# Fitting a minibinder to a DUF4145 domain

A tryptophan sits beside a histidine on one helix of our target, a DUF4145 domain-containing protein from Eisenbacteria bacterium. Its broad ring system offers both a greasy face and a hydrogen-bond donor, and it lies within the site covered by a 90-residue minibinder. Every structure and binding outcome here comes from computation, with no experiment behind it.

Target sequence: MSVDRNLYEQLETFSEKSRYPVAAYVWILRVIDETRRRLGRDGHINASELLEGHRTLALQEFGPAAFDVFRHWGFEGPADVGRAVYELVEGGFLGKTDEDSVDDFASGYDFRKAFVEEYPW

Starting binder: MSKKFVKEALEKFVEVVIKYVDTGDEETYKREVIEIFKSSDDPDAREIGEILKKYKDRLTPSQLAALFSVALSTGNPEVVEEIAEKMVAR

Predicted complex (target, then binder):
């Protein structure tokens, strides 16, 4: 998702009252947008699809720093991705069609394993 | 870094990003993000600014945004530099 002026100002205000920094929410919106584009989809993506998109884009964008970046954002695992998604839905930044359970994200890949131990050098 | 600096830095960052979205001018975006830290009265913030300047040409705009977020949350130049080194090591 490309960030326009109004969206960024709203996300900044939203993040002041929320669990994660504005950068983390911008990141999640980018992951959703890229995952939809990659899958050729107009609609809902499920937790598994979003988490795979998250893994792929994180490796591409942050490389070996991915784990450290996410740790400093308070993203310790896939449940944090899910929580950020639901917060964005409740804040009006994402539609109802993204209403997967936070628990659906908890069974996702392990961040340390993906970004540190098994990093594809 | 003070809570006042963090709030003001984030507000300035929002304006810098909006300008970048409107213009596509990556070099100005990077310079202005770095200036947020370099103009501070806080020595740690100024050191962070120098670190970001050192890596500027090897960082993408989104990588710099992530480092900006880490800088505001930690206020720690050593952490910022460690992460920057990992980002450019690929």

That tryptophan is the target's Trp73, and it begins hydrogen-bonded to the binder's Ser69. The binder's helices 4 and 5 cover the target from Gln60 to Trp73, while its helix 1 lies against Arg5, Tyr8, Glu9 and Glu12. In each round, a script makes one substitution in the running best, and the result is compared with that design.

## Helix 4 and the target's Glu61

Round 1 changes the binder's Ser62 to Phe. The serine, in helix 4, rests against the target's Glu61 and hydrogen-bonds to it. The result is a large predicted gain, and this design becomes the running best.

The phenylalanine gives up the hydrogen bond but keeps touching Glu61, and it reaches the target's Trp27, Arg30 and Phe62 (both chains now have a Phe62). The ring probably fills a hollow that serine leaves empty, lined by aromatic rings and the hydrocarbon stems of charged side chains.

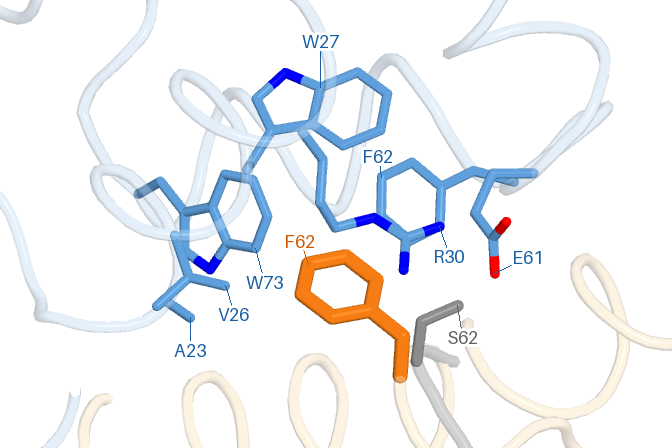
Ser62 to Phe near the target's Trp27, Arg30, Glu61 and Phe62, with the old side chain gray, the new one orange and target residues blue. Dashes in these pictures mark polar contacts in a single prediction; the text counts only contacts that most of the models share.

## Contacts along helices 1, 4 and 5

Round 2 takes the binder's Ile18 to Tyr. In the running best, this helix 1 isoleucine leans on the target's Arg5. Predicted binding is weaker, so isoleucine stays. The tyrosine touches Arg5 and Glu9 and hydrogen-bonds to the Arg5 backbone, but the binder's Leu10 loses contact with Glu12. The bulky ring may shift how the helix sits.

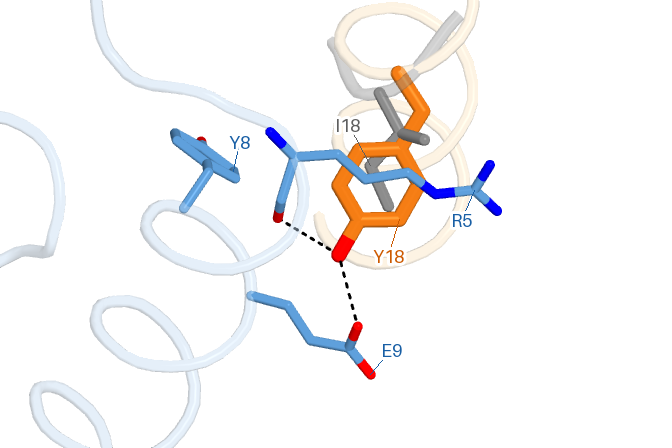
Ile18 to Tyr, with the target's Arg5, Tyr8 and Glu9.

In round 3, the substitution is Ile83 to Leu, at a helix 5 position that packs against the target's Asp68. It is predicted to be deleterious and is dropped. Leucine also touches Asp68, so the contacts don't explain the loss. The two side chains differ only in where they branch, which suggests that shape matters here.

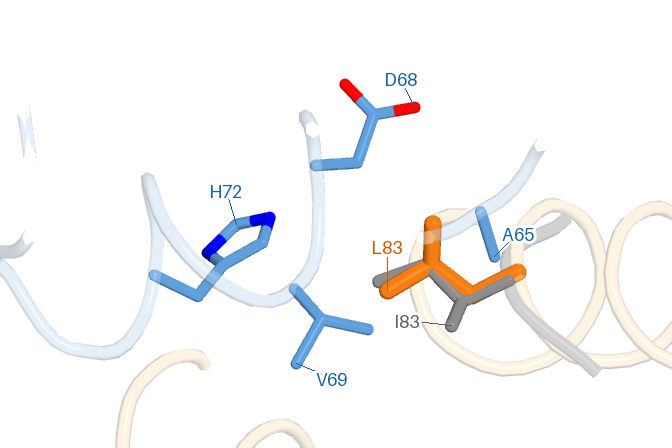
Ile83 to Leu beside the target's Ala65, Asp68, Val69 and His72.

Round 4 tries Val70 to Thr in the binder's helix 4, where valine lies against the target's His72. Predicted binding is sharply reduced, and valine is kept. Threonine still meets His72, but the hydrogen bond from the binder's Ser69 to Trp73 disappears. Threonine is nearly valine's shape with a hydroxyl in place of a methyl, so the likely cost is putting a polar group into a nonpolar contact.

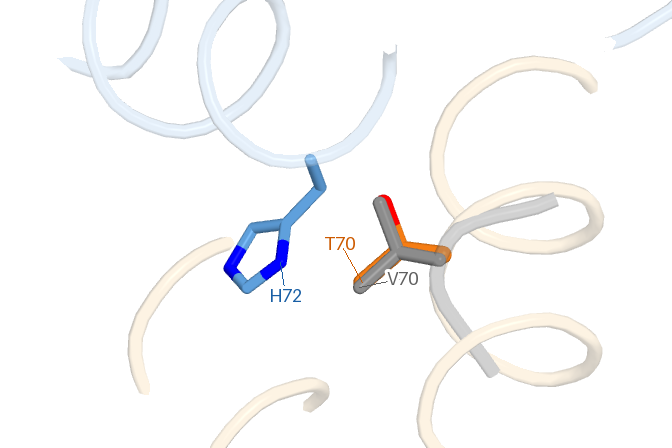
Val70 to Thr next to the target's His72.

Round 5 changes the binder's Ile18, still resting on the target's Arg5, to Leu. This brings a predicted gain and a new running best.

Leucine packs against Arg5, Tyr8 and Glu9, and the binder's Val17 picks up the target's Met1. Branching one carbon farther from the backbone than isoleucine, it seems able to spread across this patch without tyrosine's bulk.

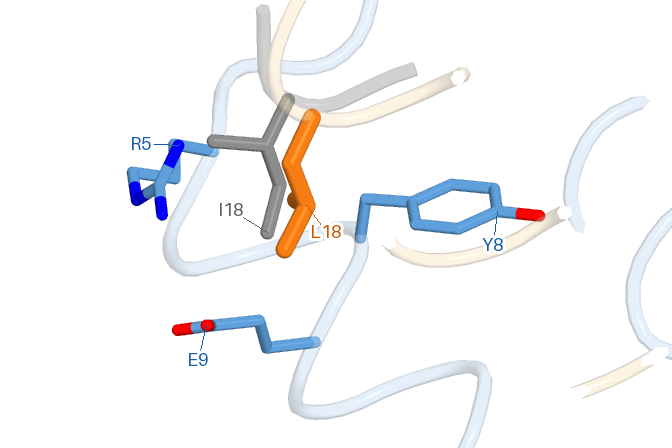
Ile18 to Leu among the target's Arg5, Tyr8 and Glu9.

Round 6 makes the Val70 to Thr substitution in the design carrying Leu18, where the binder's valine still touches the target's His72. Predicted binding is weaker, and the substitution is discarded. Threonine keeps His72, but the Ser69 bond to Trp73 goes again, along with the binder's Val79 contact with His72 and Val17 contact with Met1. A loss in both backgrounds supports a preference for a nonpolar side chain.

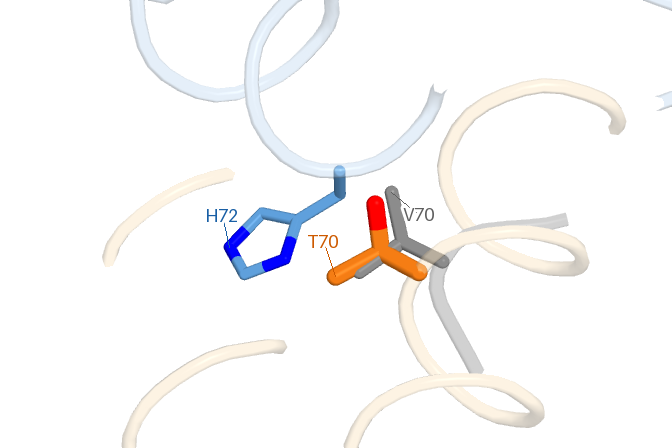
Val70 to Thr in the Leu18 design, with the target's His72.

## The hollow beside the target's Trp27

Round 7 takes the binder's Phe62 to Tyr. In the running best, the phenylalanine is surrounded by the target's Met1, Val26, Trp27, Arg30, Glu61, Phe62 and Trp73. A large predicted loss follows, and phenylalanine stays.

Tyrosine hydrogen-bonds to the backbone of Ala23 and Trp27, yet no longer touches Val26 or Trp73. Making room for the hydroxyl may push the ring out of its best position, and the new bonds apparently do not repay that.

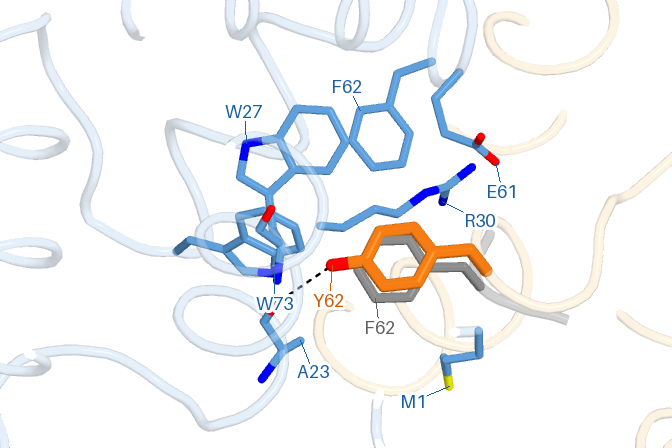
Phe62 to Tyr, with target residues including Ala23, Trp27, Arg30 and Trp73.

Round 8 changes the same enclosed binder residue, Phe62, to Val. Predicted binding is much weaker, leaving the running best as it is. Valine reaches only the target's Glu61 and Phe62. It is hydrophobic, but evidently too short to fill the space toward Val26, Trp27 and Trp73.

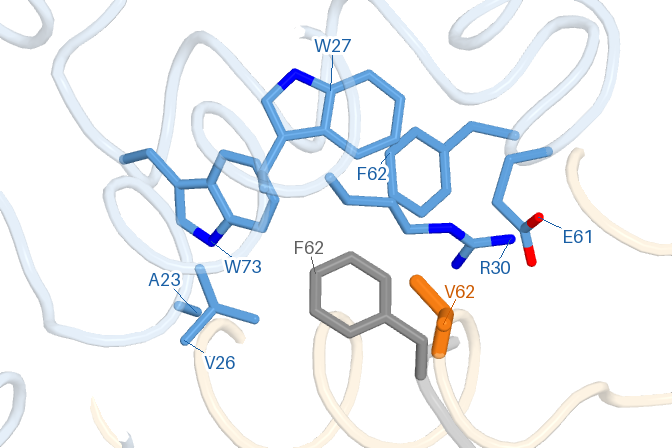
Phe62 to Val, with target residues including Val26, Trp27, Glu61 and Phe62.

## The charged edges of helices 1 and 5

In round 9, the binder's Asp22 goes to Trp. The aspartate, in helix 1, forms a salt bridge with the target's Arg5. The substitution is predicted to be strongly deleterious and is set aside.

Tryptophan finds no lasting partner on the target. Other contacts fade too: the binder's Val17 with Met1, Val21 with Asp4 and Phe62 with Val26. The salt bridge may anchor this end of the helix, although the added bulk could also be responsible.

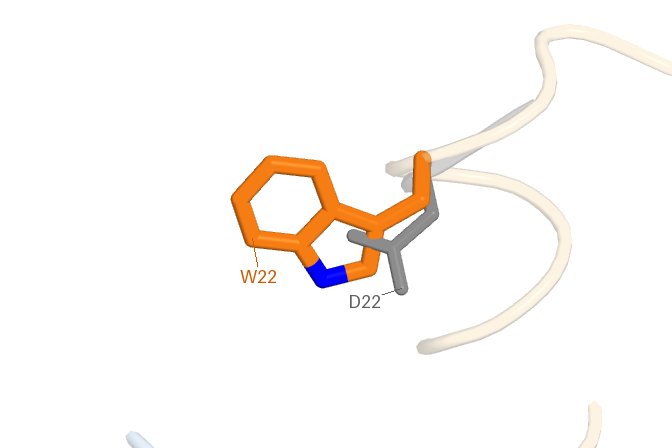
Asp22 to Trp, with the old binder laid onto the new pose and no target residue close enough to draw.

Round 10 changes the binder's Leu10 to Arg, at a helix 1 position that packs against the target's Glu12. Predicted binding is improved, and Arg10 joins the running best.

The arginine only grazes Glu12 and Glu16, while the binder's Val14 loses Tyr8, so direct contacts do not account for the gain. A positive charge near these glutamates may help through longer-range attraction, even without a salt bridge.

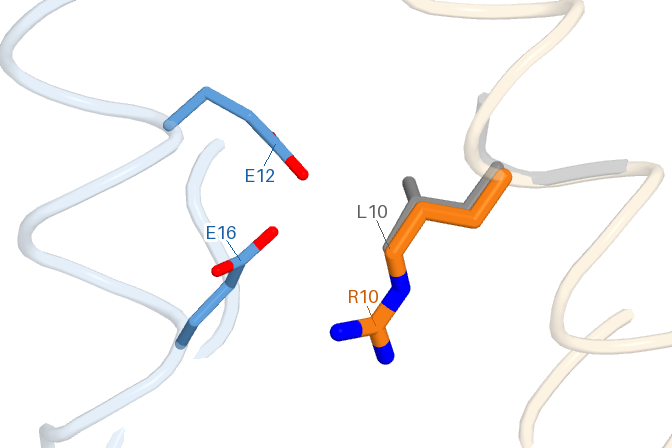
Leu10 to Arg near the target's Glu12 and Glu16.

Round 11 tries Ile83 to Lys, replacing the helix 5 side chain that rests on the target's Asp68. The outcome is a large predicted loss, and isoleucine remains. Lysine might seem a natural partner for aspartate, but it makes no stable target contact, and the binder is modelled in a different pose. Isoleucine's compact, nonpolar shape may be needed to seat this helix.

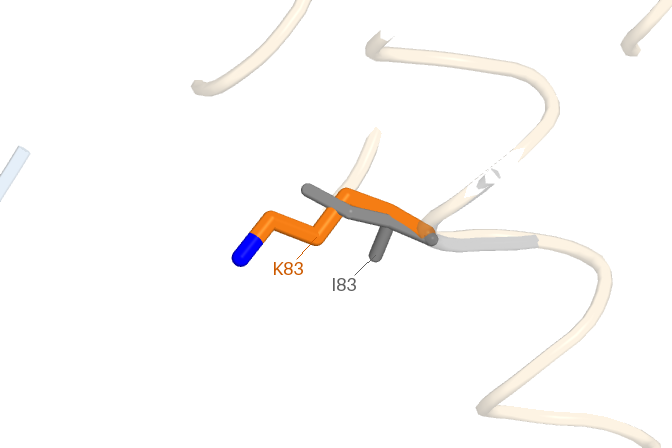
Ile83 to Lys, with the old binder overlaid on the new pose and no target residue near enough to show.

## Packing around the target's Tyr8 and Asp68

Round 12 takes the binder's Val17 to Ala. This helix 1 valine touches the target's Met1 and Tyr8. Predicted binding is reduced, so valine is retained. Alanine keeps Tyr8 but loses Met1, suggesting that valine's extra methyl groups supply useful hydrophobic packing.

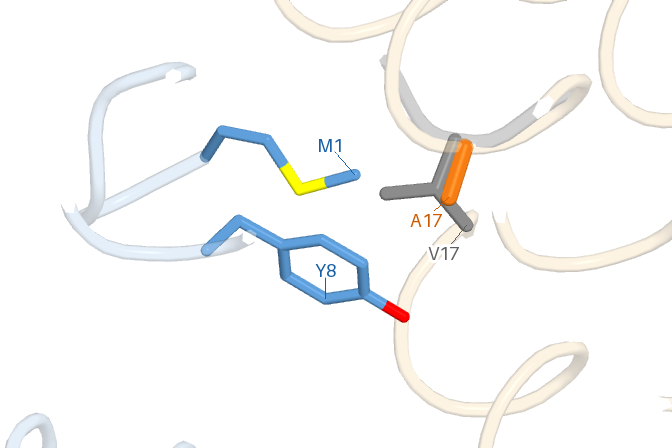
Val17 to Ala, with the target's Met1 and Tyr8.

Round 13 changes the binder's Val14, which lies in helix 1 against the target's Glu12, to Tyr. The substitution is predicted to be neutral and is not carried forward. Tyrosine spans Tyr8, Glu9 and Glu12, and the binder's Asp22 gains packing against Arg5. There seems to be room for a ring here, but the wider contact brings no clear benefit.

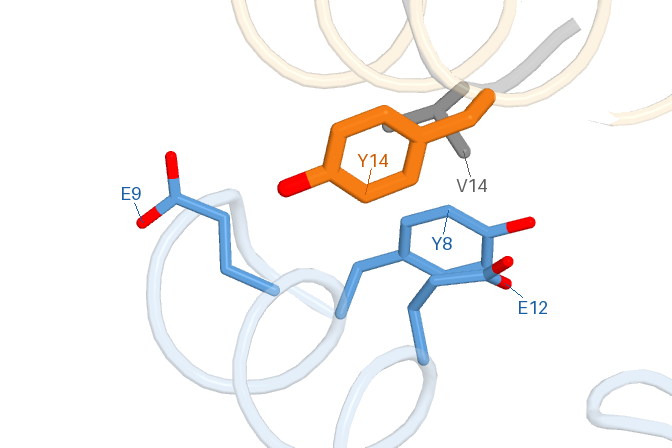
Val14 to Tyr alongside the target's Tyr8, Glu9 and Glu12.

In round 14, the binder's Ile83, still against the target's Asp68, goes to Met. Predicted binding is far weaker, and the running best stands.

Methionine touches both Asp68 and Val69, and the binder's Asp22 again gains packing against Arg5, so lost contact is not the explanation. Leucine, lysine and methionine all lack isoleucine's branch next to the backbone. That stiffer shape may be what the position needs, whether for the interface or for the binder's own fold.

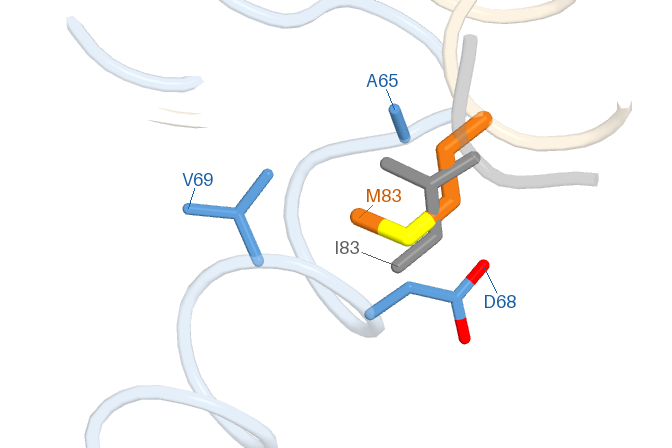
Ile83 to Met beside the target's Ala65, Asp68 and Val69.

## The rim of the site

Round 15 tries Val21 to Glu in the binder's helix 1, where valine packs against the target's Asp4 and Arg5. Predicted binding is essentially unchanged, and valine stays.

Glutamate trades that packing for a hydrogen bond to the target's Asn6. The binder's Val14 gains Tyr8 and Glu9, while its Leu18 loses Tyr8 and its Phe62 loses Val26 and Trp73. These shifts may roughly cancel.

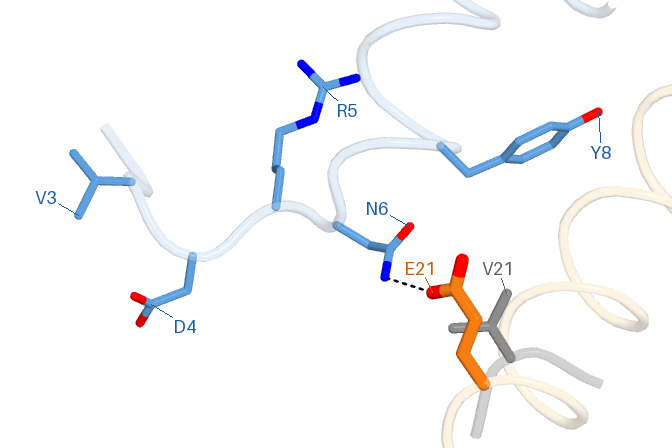
Val21 to Glu, with target residues including Asp4, Arg5 and Asn6.

Round 16 changes Arg90 to Gln at the binder's C-terminal tip, where arginine hydrogen-bonds to the backbone of the target's Gln60. This is predicted to be neutral, so arginine is kept. Glutamine bonds instead to the backbone of Glu61 and Gly63, and rests against Gly63. A polar side chain that can reach this stretch of backbone seems sufficient, with or without a charge.

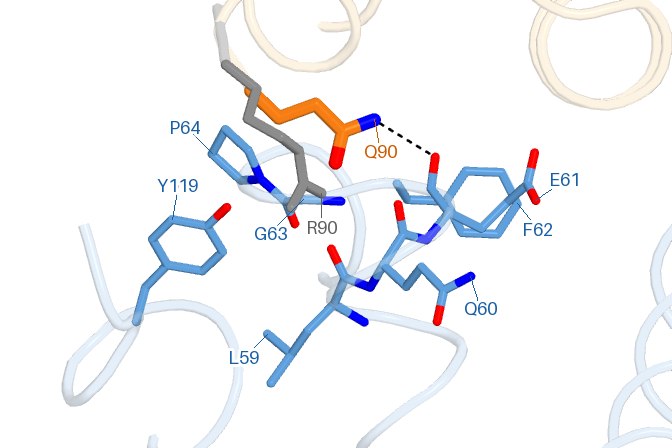
Arg90 to Gln near the target's Gln60, Glu61 and Gly63.

## Between the target's Trp27 and Trp73

Round 17 takes the binder's Phe62 to Leu. The phenylalanine still contacts the target's Met1, Val26, Trp27, Arg30, Glu61, Phe62 and Trp73. The result is a predicted loss, and the substitution is not adopted.

Leucine holds Trp27, Arg30, Glu61 and Phe62 but misses Met1, Val26 and Trp73. Elsewhere, the binder's Val14 gains Tyr8 and its Ala66 gains Val69, while its Thr60 loses a hydrogen bond to Glu61. The loss is milder than with valine, consistent with leucine filling more of the hollow, though less than phenylalanine does.

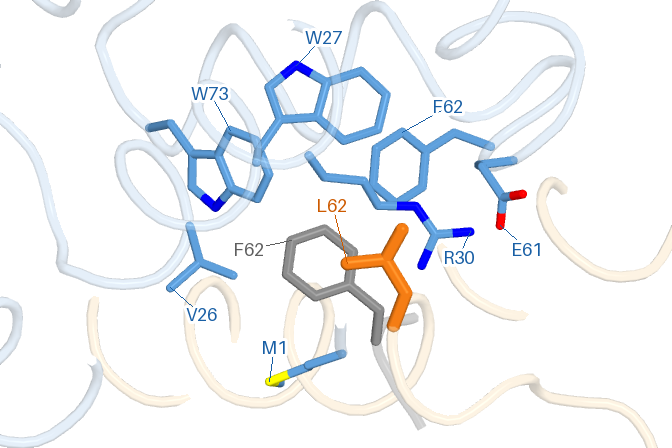
Phe62 to Leu, with target residues including Met1, Val26, Trp27 and Trp73.

## The assembled interface

The best design overall comes from round 10 and carries Ser62 to Phe, Ile18 to Leu and Leu10 to Arg. Its predicted binding is much stronger than that of the starting binder, and its interface is modelled with confidence.

Final binder: MSKKFVKEAREKFVEVVLKYVDTGDEETYKREVIEIFKSSDDPDAREIGEILKKYKDRLTPFQLAALFSVALSTGNPEVVEEIAEKMVAR

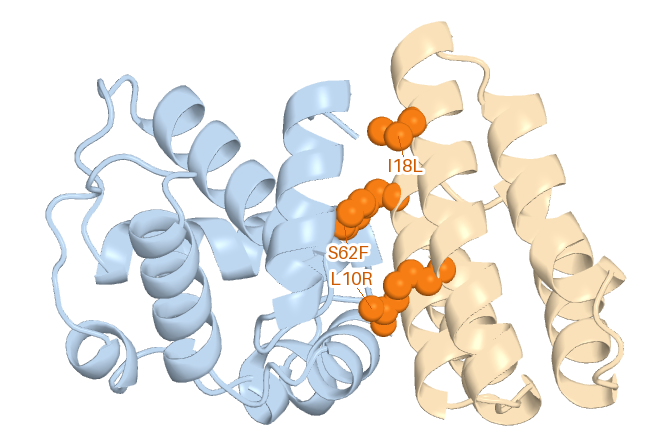
The final complex, with the target pale blue, the binder pale orange and the side chains that differ from the start shown as orange spheres.

## What this target wants

Above all, the predictions favor phenylalanine at binder position 62, filling the hollow around the target's Val26, Trp27, Arg30, Phe62 and Trp73. Smaller side chains fare worse there, as does tyrosine. They also favor nonpolar, beta-branched residues nearby: Val70 against the target's His72 and Ile83 against its Asp68.

Along the binder's helix 1, the predicted preferences are Val17 on the target's Met1 and Tyr8, Leu18 across Arg5, Tyr8 and Glu9, Asp22 paired with Arg5, and Arg10 near Glu12 and Glu16. Binder positions 14, 21 and 90 each tolerate the one alternative tried. The binder's Thr60 and Gln63 bond to Glu61, its Lys86 pairs with Asp68, and its Met87 packs against the target's Phe62 and Ala65, though none of these is varied.

The predictions argue against adding a hydroxyl at binder position 62 or 70, shrinking Val17, putting tyrosine at 18 or tryptophan at 22, and replacing Ile83 even with a close relative. On this surface, they favor a close-fitting side chain over one that simply adds a hydrogen bond or touches more neighbors.